Target, a bacterial AraC family transcriptional regulator (possibly one domain of it): MSAELLIAERFALDDLSFVEMVVWQLEAPVAGCEHALKYRLAYVIEGRCVVRYDNEAGKGDHRHIGGREMQYTFRSLDALQIDFWSDVSEREARK
Starting binder, a nanobody (VHH) of 124 residues: QVQLVESGGGLVQAGDSLRVSCAGSGFTVLPIRMGWFRQAPGKEREFVASIDILGNTDYADSVRGRFTISRDNAESMMYLQMNSLKPEDTAVYYCAATLPIIRDPSSPENYKYWGQGTQVTVSS

Backbone model:
């Protein structure tokens, strides 16, 4: 029944934006998932969450880009981090 | 426990090429940036090259066009291909990594993890 915190980081990108990454290792699969990594990765600009990857709501793995929610295919913790940073980098280029 | 181990150093002649490698282990969070630094006897450790998690690179002016940095996140490896080597490239080469985002990849105090170094010697 215990969970282990693997990642808890917050990085400022500039005065108006930051990234937050939280990942837990559970002893059992996350509700709605086939794996045991519970996560929330967020990119925030001026108080508004622009990119989010999470699986905390019992809906399985999903990502949010702007106001659009989409299913996400989880592969690994490494792939999750790379996929998230790729979306963040794309949005940073549009600022 | 995070560890970085360099390999591939050695003795070569000016004009030769050499590839040094850095093997990482123990990373739960992928390092946002990895880099190579070098230190010649009697000199301060200096920046050589860096690469971020998405593959964006930075190089010191003294090596630009001759050295190429790359990383393989799946294998936890970073490489430095050194072409057209010169005697002034002689140094101990250190790999370094950091988990948080940093603004100045050329500053060694921004890197949390360091290897023990590998000697590269270029004879004339």
């Amino acid at each position: 029944m215990s969970a282990e915190l693997l990642i808890a980081e917050r990085f400022a990108l500039d005065d108006l934006s930051f990234v937050e990454m939280v990942v837990w290792q559970l002893e059992a699969p996350v509700a709605g998932c086939e794996h045991a990594l519970k996560y929330r990765l967020a990119y925030v600009i001026e108080g508004r969450c622009v990119v989010r990857y999470d699986n905390e709501a019992g809906k399985g793995d999903h990502r949010h880009i702007g106001g659009r929610e989409m299913q996400y295919t989880f592969r690994s913790l490494d792939a999750l981090q790379i996929d998230f940073w790729s979306d963040v980098s794309e949005r940073e280029a549009r600022k | 426990q995070v560890q970085l181990v360099e390999s591939g150093g050695g003795l070569v002649q000016a004009g030769d090429s050499l590839r040094v490698s850095c093997a990482g282990s123990g990373f739960t969070v992928l390092p946002i940036r990895m880099g190579w630094f070098r230190q010649a006897p009697g000199k301060e450790r200096e920046f050589v090259a860096s690469i971020d998690i998405l593959g964006n690179t930075d190089y010191a002016d003294s090596v630009r066009g001759r050295f190429t940095i790359s990383r393989d996140n799946a294998e936890s490896m970073m490489y430095l291909q050194m072409n057209s080597l010169k005697p002034e490239d002689t140094a101990v080469y250190y790999c370094a990594a950091t988990l948080p985002i940093i603004r100045d990849p050329s500053s060694p105090e921004n890197y949390k993890y360091w290897g023990q170094g590998t000697q590269v010697t270029v004879s004339s």

Residues are numbered sequentially along each chain as shown. The structures here are computed models, and each stated effect on binding is likewise a computed estimate, not a laboratory measurement.

The site on the target combines a helical face, including Leu77, Asp78, Gln81, Ile82, Trp85, Ser86, Val88, Ser89 and Glu92, with strand residues that include Leu6, Ile7, Glu9, Phe11, Leu13, Asp14 and Met21. Lys95 lies in a loop at its edge. The surface is therefore largely greasy, with acidic groups among the nonpolar ones.

In the starting model, binder CDR1 residues Thr28, Val29, Leu30 and Ile32 reach target Leu6, Ile7, Asp78, Gln81, Ile82 and Trp85. CDR2 residues Ile53 and Leu54 lie against Ile82, Trp85 and Ser86, and CDR3 residues Pro100 and Ile101 meet Phe11, Leu13 and Trp85. Each round below tests a substitution on the parent, the best design so far.

## Round 1: I32V

The binder bearing I32V is predicted to outperform the parent, by a plain margin, and becomes the new parent. Binder residue 32, in CDR1, rests against target Trp85 both before and after the change. Valine is slightly smaller than isoleucine but equally nonpolar, so a closer fit beside the indole ring is a plausible reason. A framework contact from binder Asn73 to target Ile82 disappears.

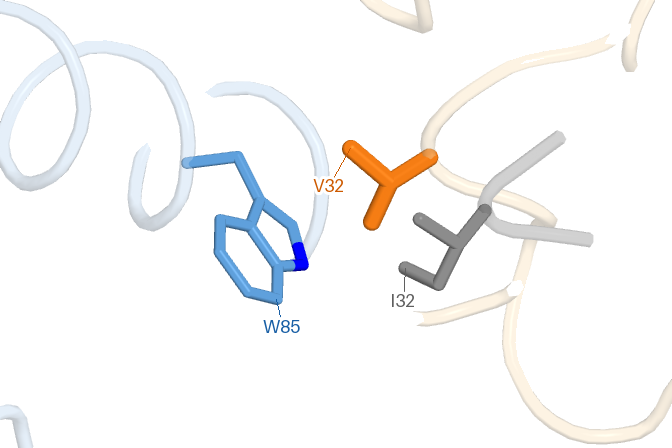
Close-up of I32V, with the old side chain in gray, the new one in orange and target Trp85 in blue. The close-ups each come from a single predicted structure, whose polar contacts are dashed; a bond that most other predictions lack is treated as absent in the text.

## Round 2: P105V

The binding outlook for P105V is likely positive: the model predicts a plain improvement, and the substitution is carried forward. Residue 105 lies in the binder's CDR3 but has no steady contact with the target as either proline or valine. The contacts therefore do not explain the gain. An indirect effect is possible, since replacing proline removes a backbone constraint from the loop.

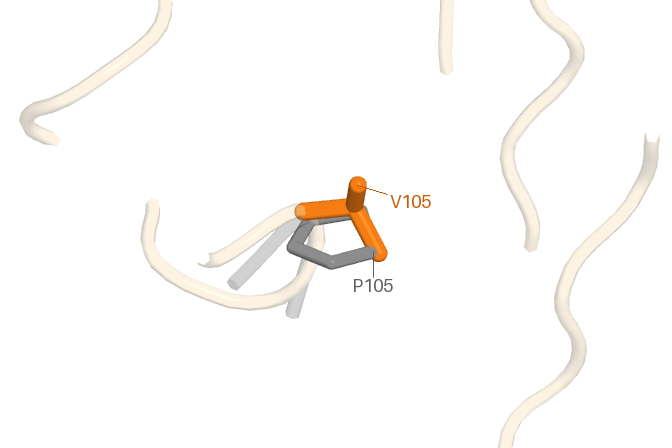
Close-up of P105V, where no target residue is close enough to be drawn.

## Round 3: I101M

The complex between the target and the I101M variant is predicted to bind more tightly than the parent, again by a plain margin, and this design becomes the parent. In CDR3, binder Ile101 touches target Trp85 and Ser89. Met101 keeps both and adds Val88 and Glu92. The longer, flexible and still nonpolar side chain probably helps by covering more of the helix.

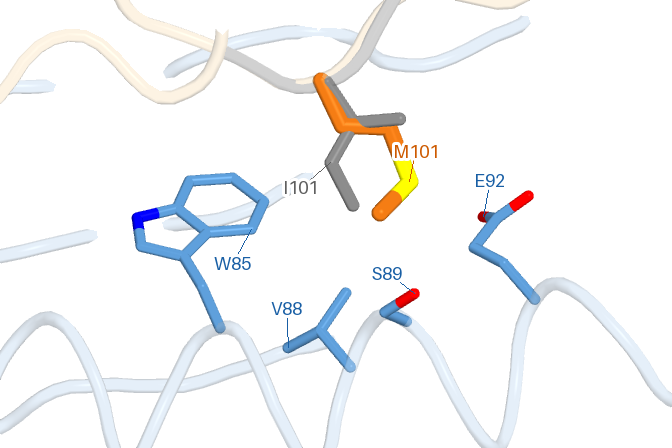
Close-up of I101M, with target Trp85, Val88, Ser89 and Glu92.

## Round 4: V29L

For the V29L variant, the computed verdict is that it binds the target much worse, so the parent stands. Binder Val29, in CDR1, sits against target Ile7. Leu29 reaches Ile7, Glu9, Phe11, Met21 and Gln81, while the backbone hydrogen bond from binder Thr28 to target Gln81 is lost. Binder Ile53 also gains contact with Trp85. More contacts do not bring a better prediction here; the larger side chain may disturb its neighbors.

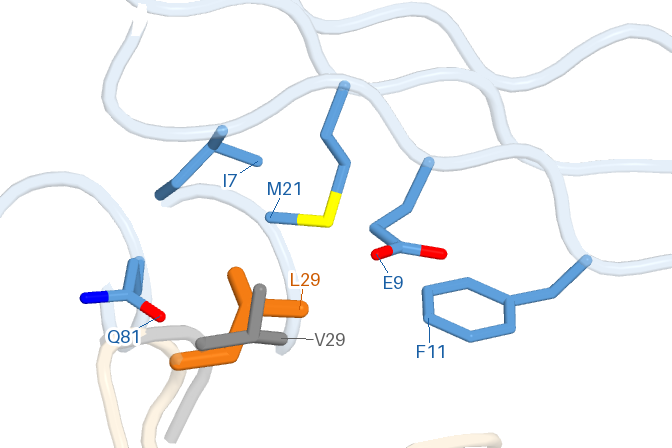
Close-up of V29L, with target Ile7, Glu9, Phe11, Met21 and Gln81.

## Round 5: R103E

The binder with R103E should, by prediction, bind the target about as avidly as the parent, and it is not adopted. In the parent, CDR3 residue Arg103 lies against target Asp14 and forms salt bridges with Asp14 and Glu92, though target Lys95 places a like charge nearby. Glu103 loses those salt bridges and brings its own negative charge close to Glu92. That exchange looks unfavorable, and the listed contacts do not explain why the prediction barely moves.

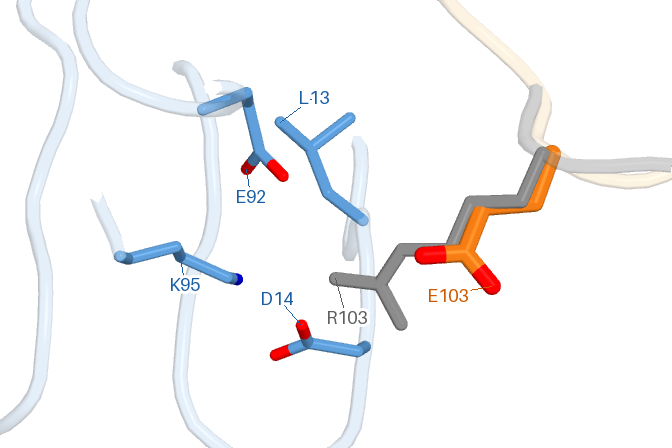
Close-up of R103E, with target Leu13, Asp14, Glu92 and Lys95.

## Round 6: V29F

Set against the parent, the V29F variant is predicted to be far inferior in its binding to the target, and the parent is kept. This substitution puts a large aromatic ring where binder Val29 makes its modest contact with target Ile7. The model does not place the variant reliably, so no replacement contacts can be read from it. Excess bulk is a reasonable suspicion, as with leucine at the same position.

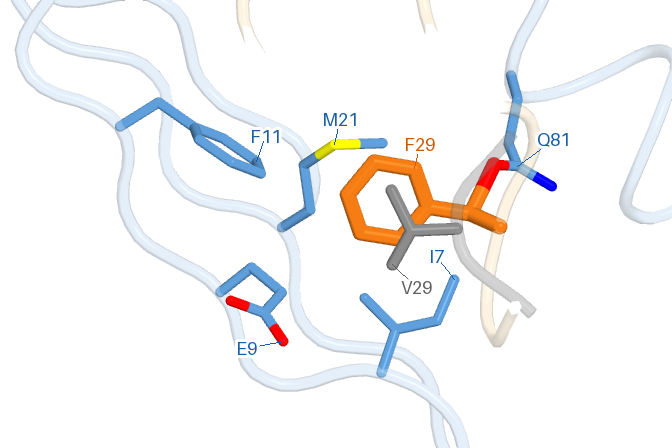
Close-up of V29F, with target Ile7, Glu9, Phe11, Met21 and Gln81.

## Round 7: V32I

The binder bearing V32I is predicted to underperform the parent by a large margin, and Val32 stays. This substitution restores the starting residue in a background that now also carries Val105 and Met101. Both side chains touch target Trp85, so the contact list does not separate them. The likely difference is size: isoleucine's extra carbon may fit less well in this space.

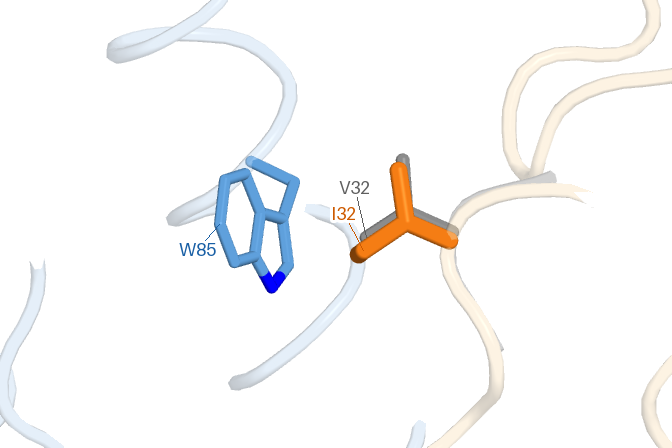
Close-up of V32I, with target Trp85.

## Round 8: L30T

The binding outlook for L30T is likely negative, with a large predicted loss, and the parent is unchanged. Binder Leu30, in CDR1, lies against target Asp78, Gln81 and Ile82, and its backbone hydrogen-bonds to Gln81. The model gives no dependable placement for the threonine variant, so the fate of these contacts is unclear. Threonine is shorter and more polar, which probably weakens the nonpolar contact with Ile82.

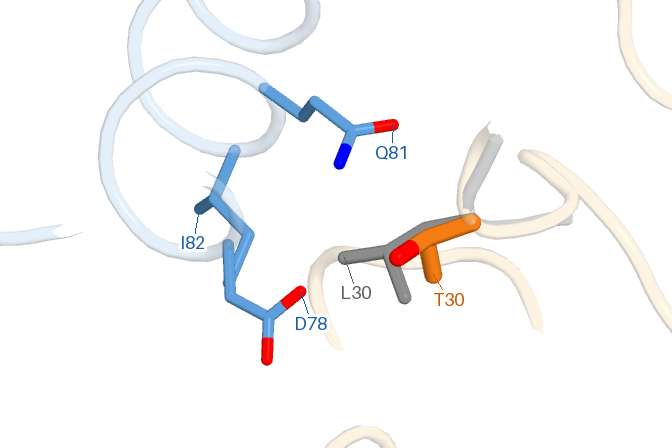
Close-up of L30T, with target Asp78, Gln81 and Ile82.

## Round 9: P100M

The complex between the target and the P100M variant is predicted to bind less tightly than the parent, a plain loss, so Pro100 is retained. In CDR3, proline and methionine both touch target Phe11. Elsewhere, binder Thr28 loses its contact with Ile7 and its backbone hydrogen bond to Gln81, and Met101 loses Ser89, while Ile53 gains Trp85. The flexible methionine may hold the loop less firmly than proline does.

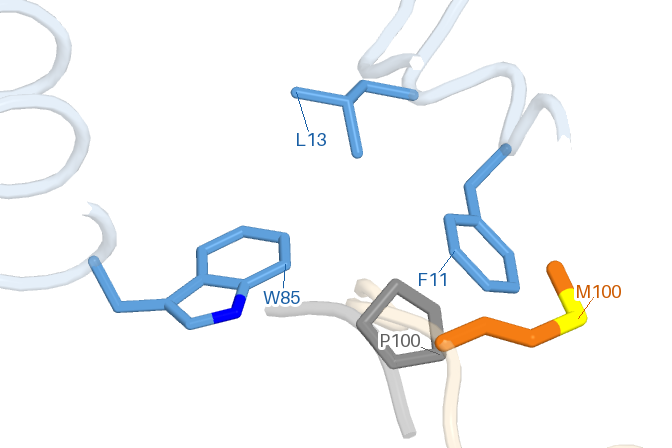
Close-up of P100M, with target Phe11, Leu13 and Trp85.

## Round 10: P100F

For the P100F variant, the prediction is that it binds the target far worse, and the parent remains. Phe100 keeps the contact with target Phe11 and adds Glu9. Around it, binder Leu99 loses Phe11 and Met101 gives up Ser89 and Glu92 while gaining Leu13; Ile53 and Leu54 both gain Trp85. The bulky ring appears to rearrange the interface, and the new contacts do not compensate in the prediction.

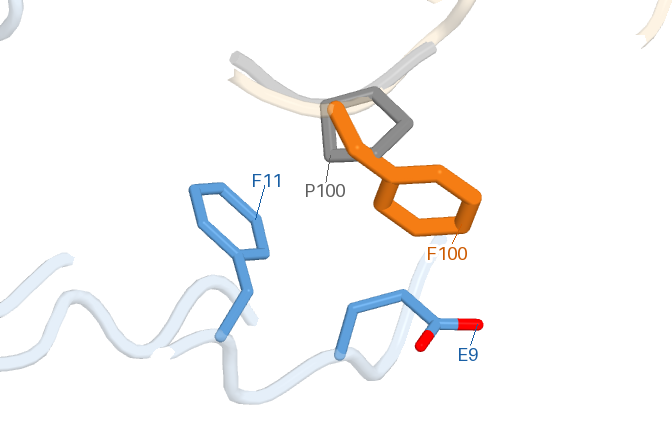
Close-up of P100F, with the old binder laid onto the new pose and target Glu9 and Phe11 shown.

## Round 11: V32G

The binder with V32G should bind the target far less avidly than the parent, according to the model, and is not carried forward. Glycine has no side chain to replace valine's contact with target Trp85. Binder Thr28 also loses its backbone hydrogen bond to Gln81, and Met101 loses Glu92, while Ile53 gains Trp85 and Leu54 gains Ile82. The missing nonpolar side chain is the likeliest cause.

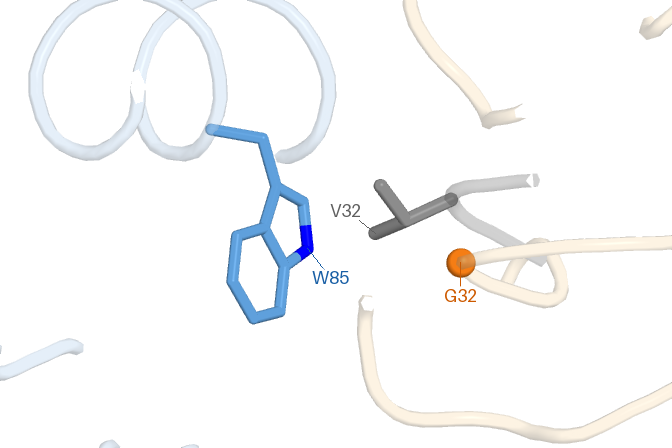
Close-up of V32G, with target Trp85.

## Round 12: N56R

Set against the parent, the N56R variant is predicted to be nearly indistinguishable in its binding, and the parent is kept. Binder Asn56, in CDR2, has no steady contact with the target. Arg56 forms a hydrogen bond to target Ser89. One possible reason this adds so little is that fixing a long, flexible side chain in place offsets the benefit of the new bond.

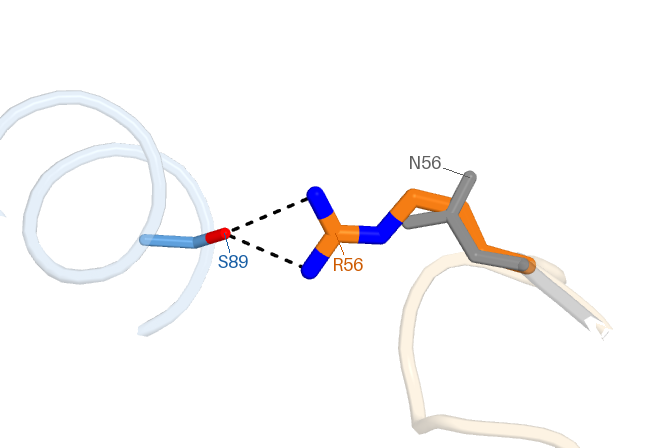
Close-up of N56R, with target Ser89.

## Round 13: L30P

The binder bearing L30P is predicted to underperform the parent by a large margin, so Leu30 stays. Leucine's contacts with target Asp78, Gln81 and Ile82 are accompanied by a backbone hydrogen bond to Gln81. The proline variant has no trustworthy placement in the model. Proline lacks the backbone N–H of other residues and restricts the chain, so it may be poorly suited to this stretch of CDR1.

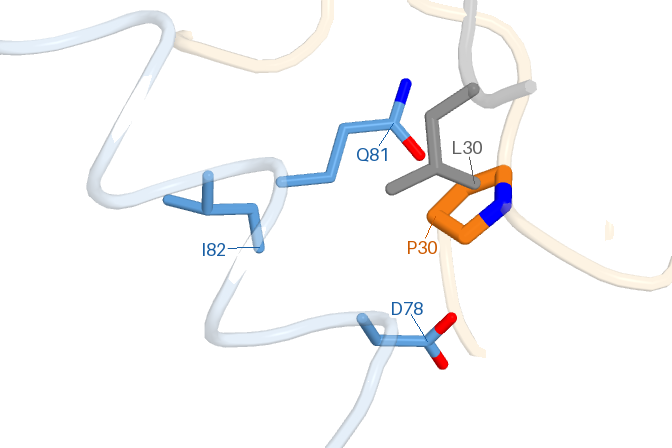
Close-up of L30P, with target Asp78, Gln81 and Ile82.

## Round 14: M101Y

The binding outlook for M101Y is likely negative: a plain loss is predicted, and Met101 is retained. In the parent, this CDR3 methionine touches target Trp85, Val88, Ser89 and Glu92. Tyr101 keeps Trp85 and Glu92 but loses Val88 and Ser89. The rigid aromatic side chain probably follows this stretch of helix less well than flexible methionine.

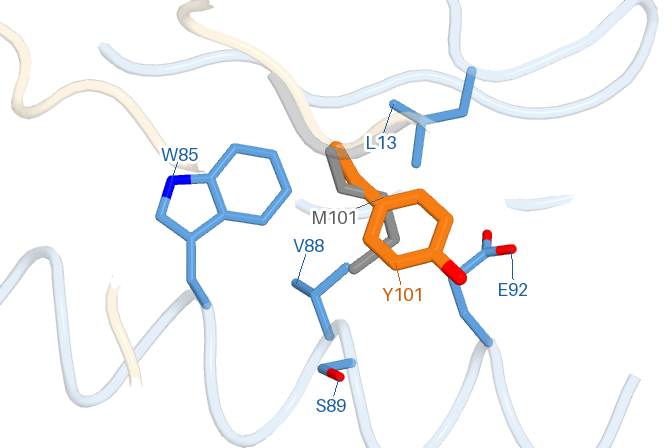
Close-up of M101Y, with target Leu13, Trp85, Val88, Ser89 and Glu92.

## Round 15: R103V

The complex between the target and the R103V variant is predicted to bind much less tightly than the parent, which stays in place. Val103 has no steady contact with the target, so the salt bridges from Arg103 to Asp14 and Glu92 are gone. Binder Met101 also loses Glu92, while Ile53 gains Trp85. A short nonpolar side chain is probably a poor match for these acidic surroundings.

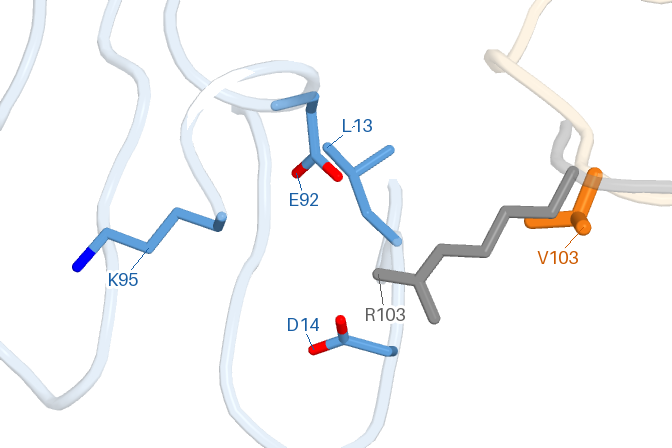
Close-up of R103V, with target Leu13, Asp14, Glu92 and Lys95.

## Round 16: V29D

For the V29D variant, the computed result is that it binds the target far worse, and Val29 is kept. Aspartate puts a negative charge where the binder's valine meets nonpolar Ile7 on the target. No reliable placement emerges for the variant, so its contacts remain unknown. Charge in a greasy setting is the likely problem.

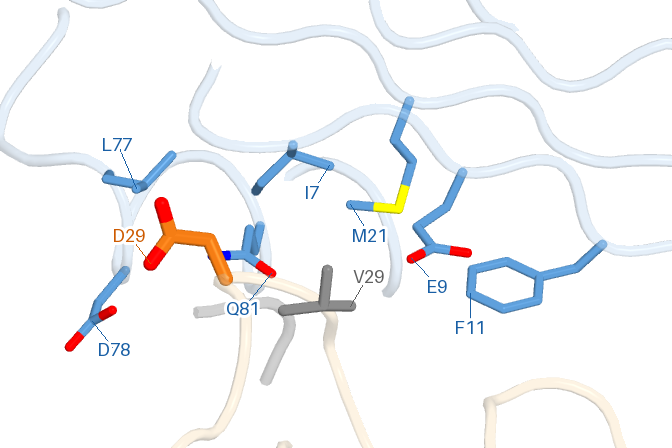
Close-up of V29D, with the variant laid onto the earlier design's pose and target Ile7, Glu9, Phe11, Met21, Leu77, Asp78 and Gln81 shown.

## Round 17: R103Y

The binder with R103Y should bind the target far less avidly than the parent, by prediction, so Arg103 remains. Tyrosine is large and can hydrogen-bond, but it lacks the positive charge that pairs with target Asp14 and Glu92. The model does not settle on a dependable position for it. Loss of charge is a plausible reason, though the near-neutral result for glutamate shows that the salt bridges are not the whole story.

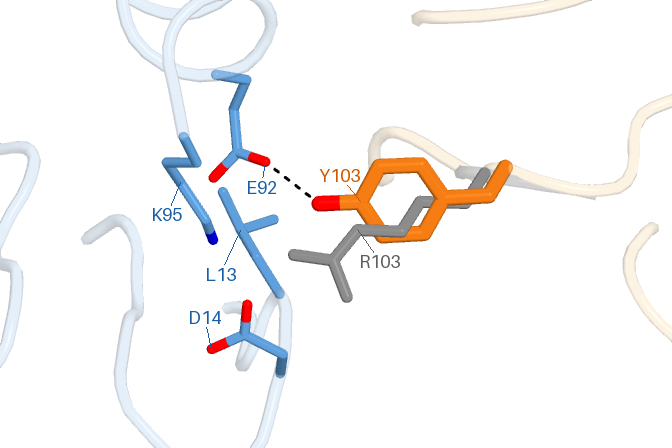
Close-up of R103Y, with target Leu13, Asp14, Glu92 and Lys95.

## Round 18: R103M

Set against the parent, the R103M variant is predicted to be far inferior in binding, and the parent is unchanged. Methionine retains length and flexibility but not charge. Its placement is too uncertain to list contacts with the target. As with valine and tyrosine, an uncharged side chain seems ill suited to this polar edge of the site.

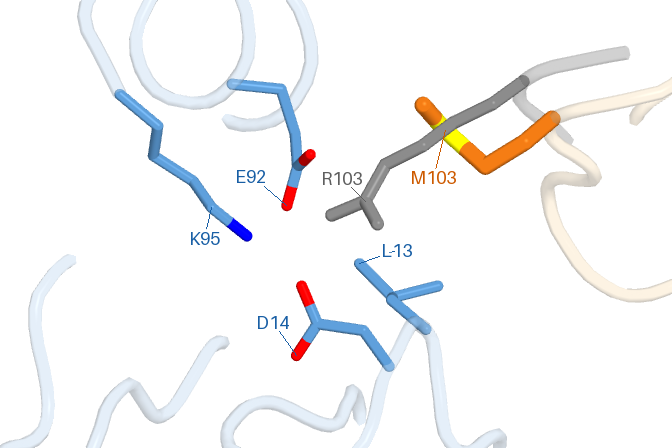
Close-up of R103M, with target Leu13, Asp14, Glu92 and Lys95.

## Round 19: L54N

The binder bearing L54N is predicted to underperform the parent by a large margin, and Leu54 is retained. In CDR2, leucine and asparagine both touch target Ser86. The asparagine side chain adds a hydrogen bond to the backbone of target Ile82, and binder Ile53 gains Trp85. The loss of leucine's nonpolar bulk probably outweighs these additions.

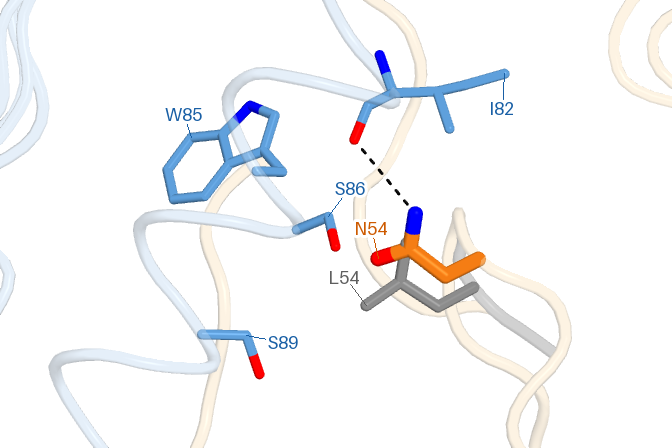
Close-up of L54N, with target Ile82, Trp85, Ser86 and Ser89.

## The resulting design

The best design carries I32V/P105V/I101M and is predicted to bind far better than the starting binder, with moderate confidence in the modelled interface: QVQLVESGGGLVQAGDSLRVSCAGSGFTVLPVRMGWFRQAPGKEREFVASIDILGNTDYADSVRGRFTISRDNAESMMYLQMNSLKPEDTAVYYCAATLPMIRDVSSPENYKYWGQGTQVTVSS

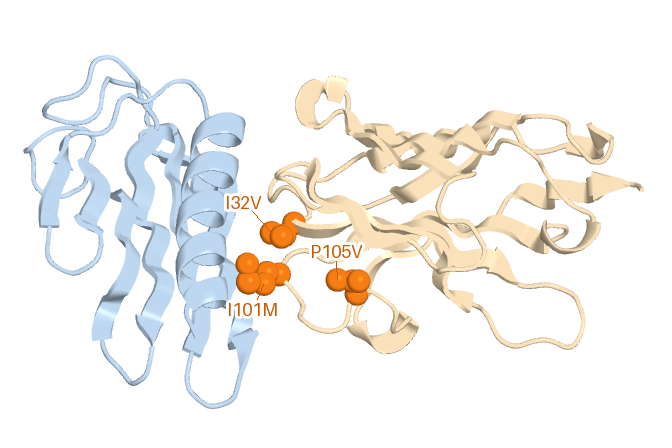
The whole final complex, with the target in pale blue, the binder in pale orange and the side chains that differ from the start as orange spheres.

## What this target wants from a binder

The predictions favor a compact, nonpolar CDR1. Position 29 favors valine beside target Ile7, since leucine, phenylalanine and aspartate all fare far worse. Position 30 favors leucine against Asp78, Gln81 and Ile82; threonine and proline both lose heavily. Position 32 favors valine next to Trp85, with isoleucine apparently too large and glycine too small.

In CDR2, leucine at 54 is favored over asparagine, even though the latter gains a hydrogen bond. Position 56 is tolerant, and an added hydrogen bond to Ser89 brings no clear benefit there.

In CDR3, proline at 100 suits the contact with Phe11 better than methionine or phenylalanine. Position 101 favors a long, flexible, nonpolar side chain along Trp85, Val88, Ser89 and Glu92: methionine is preferred to both isoleucine and tyrosine. Position 103 favors a charged residue over valine, tyrosine or methionine. Arginine offers salt bridges to Asp14 and Glu92, but glutamate performs about as well for reasons the contacts leave open. Valine at 105 helps without touching the target, so residues away from the interface also merit testing.

What the predictions advise against is extra bulk at 29, 32 or 100, polar replacements at 30 or 54, and uncharged ones at 103. They also caution against judging a substitution by its number of contacts: V29L and P100F both reach additional target residues, yet both are predicted to bind far worse.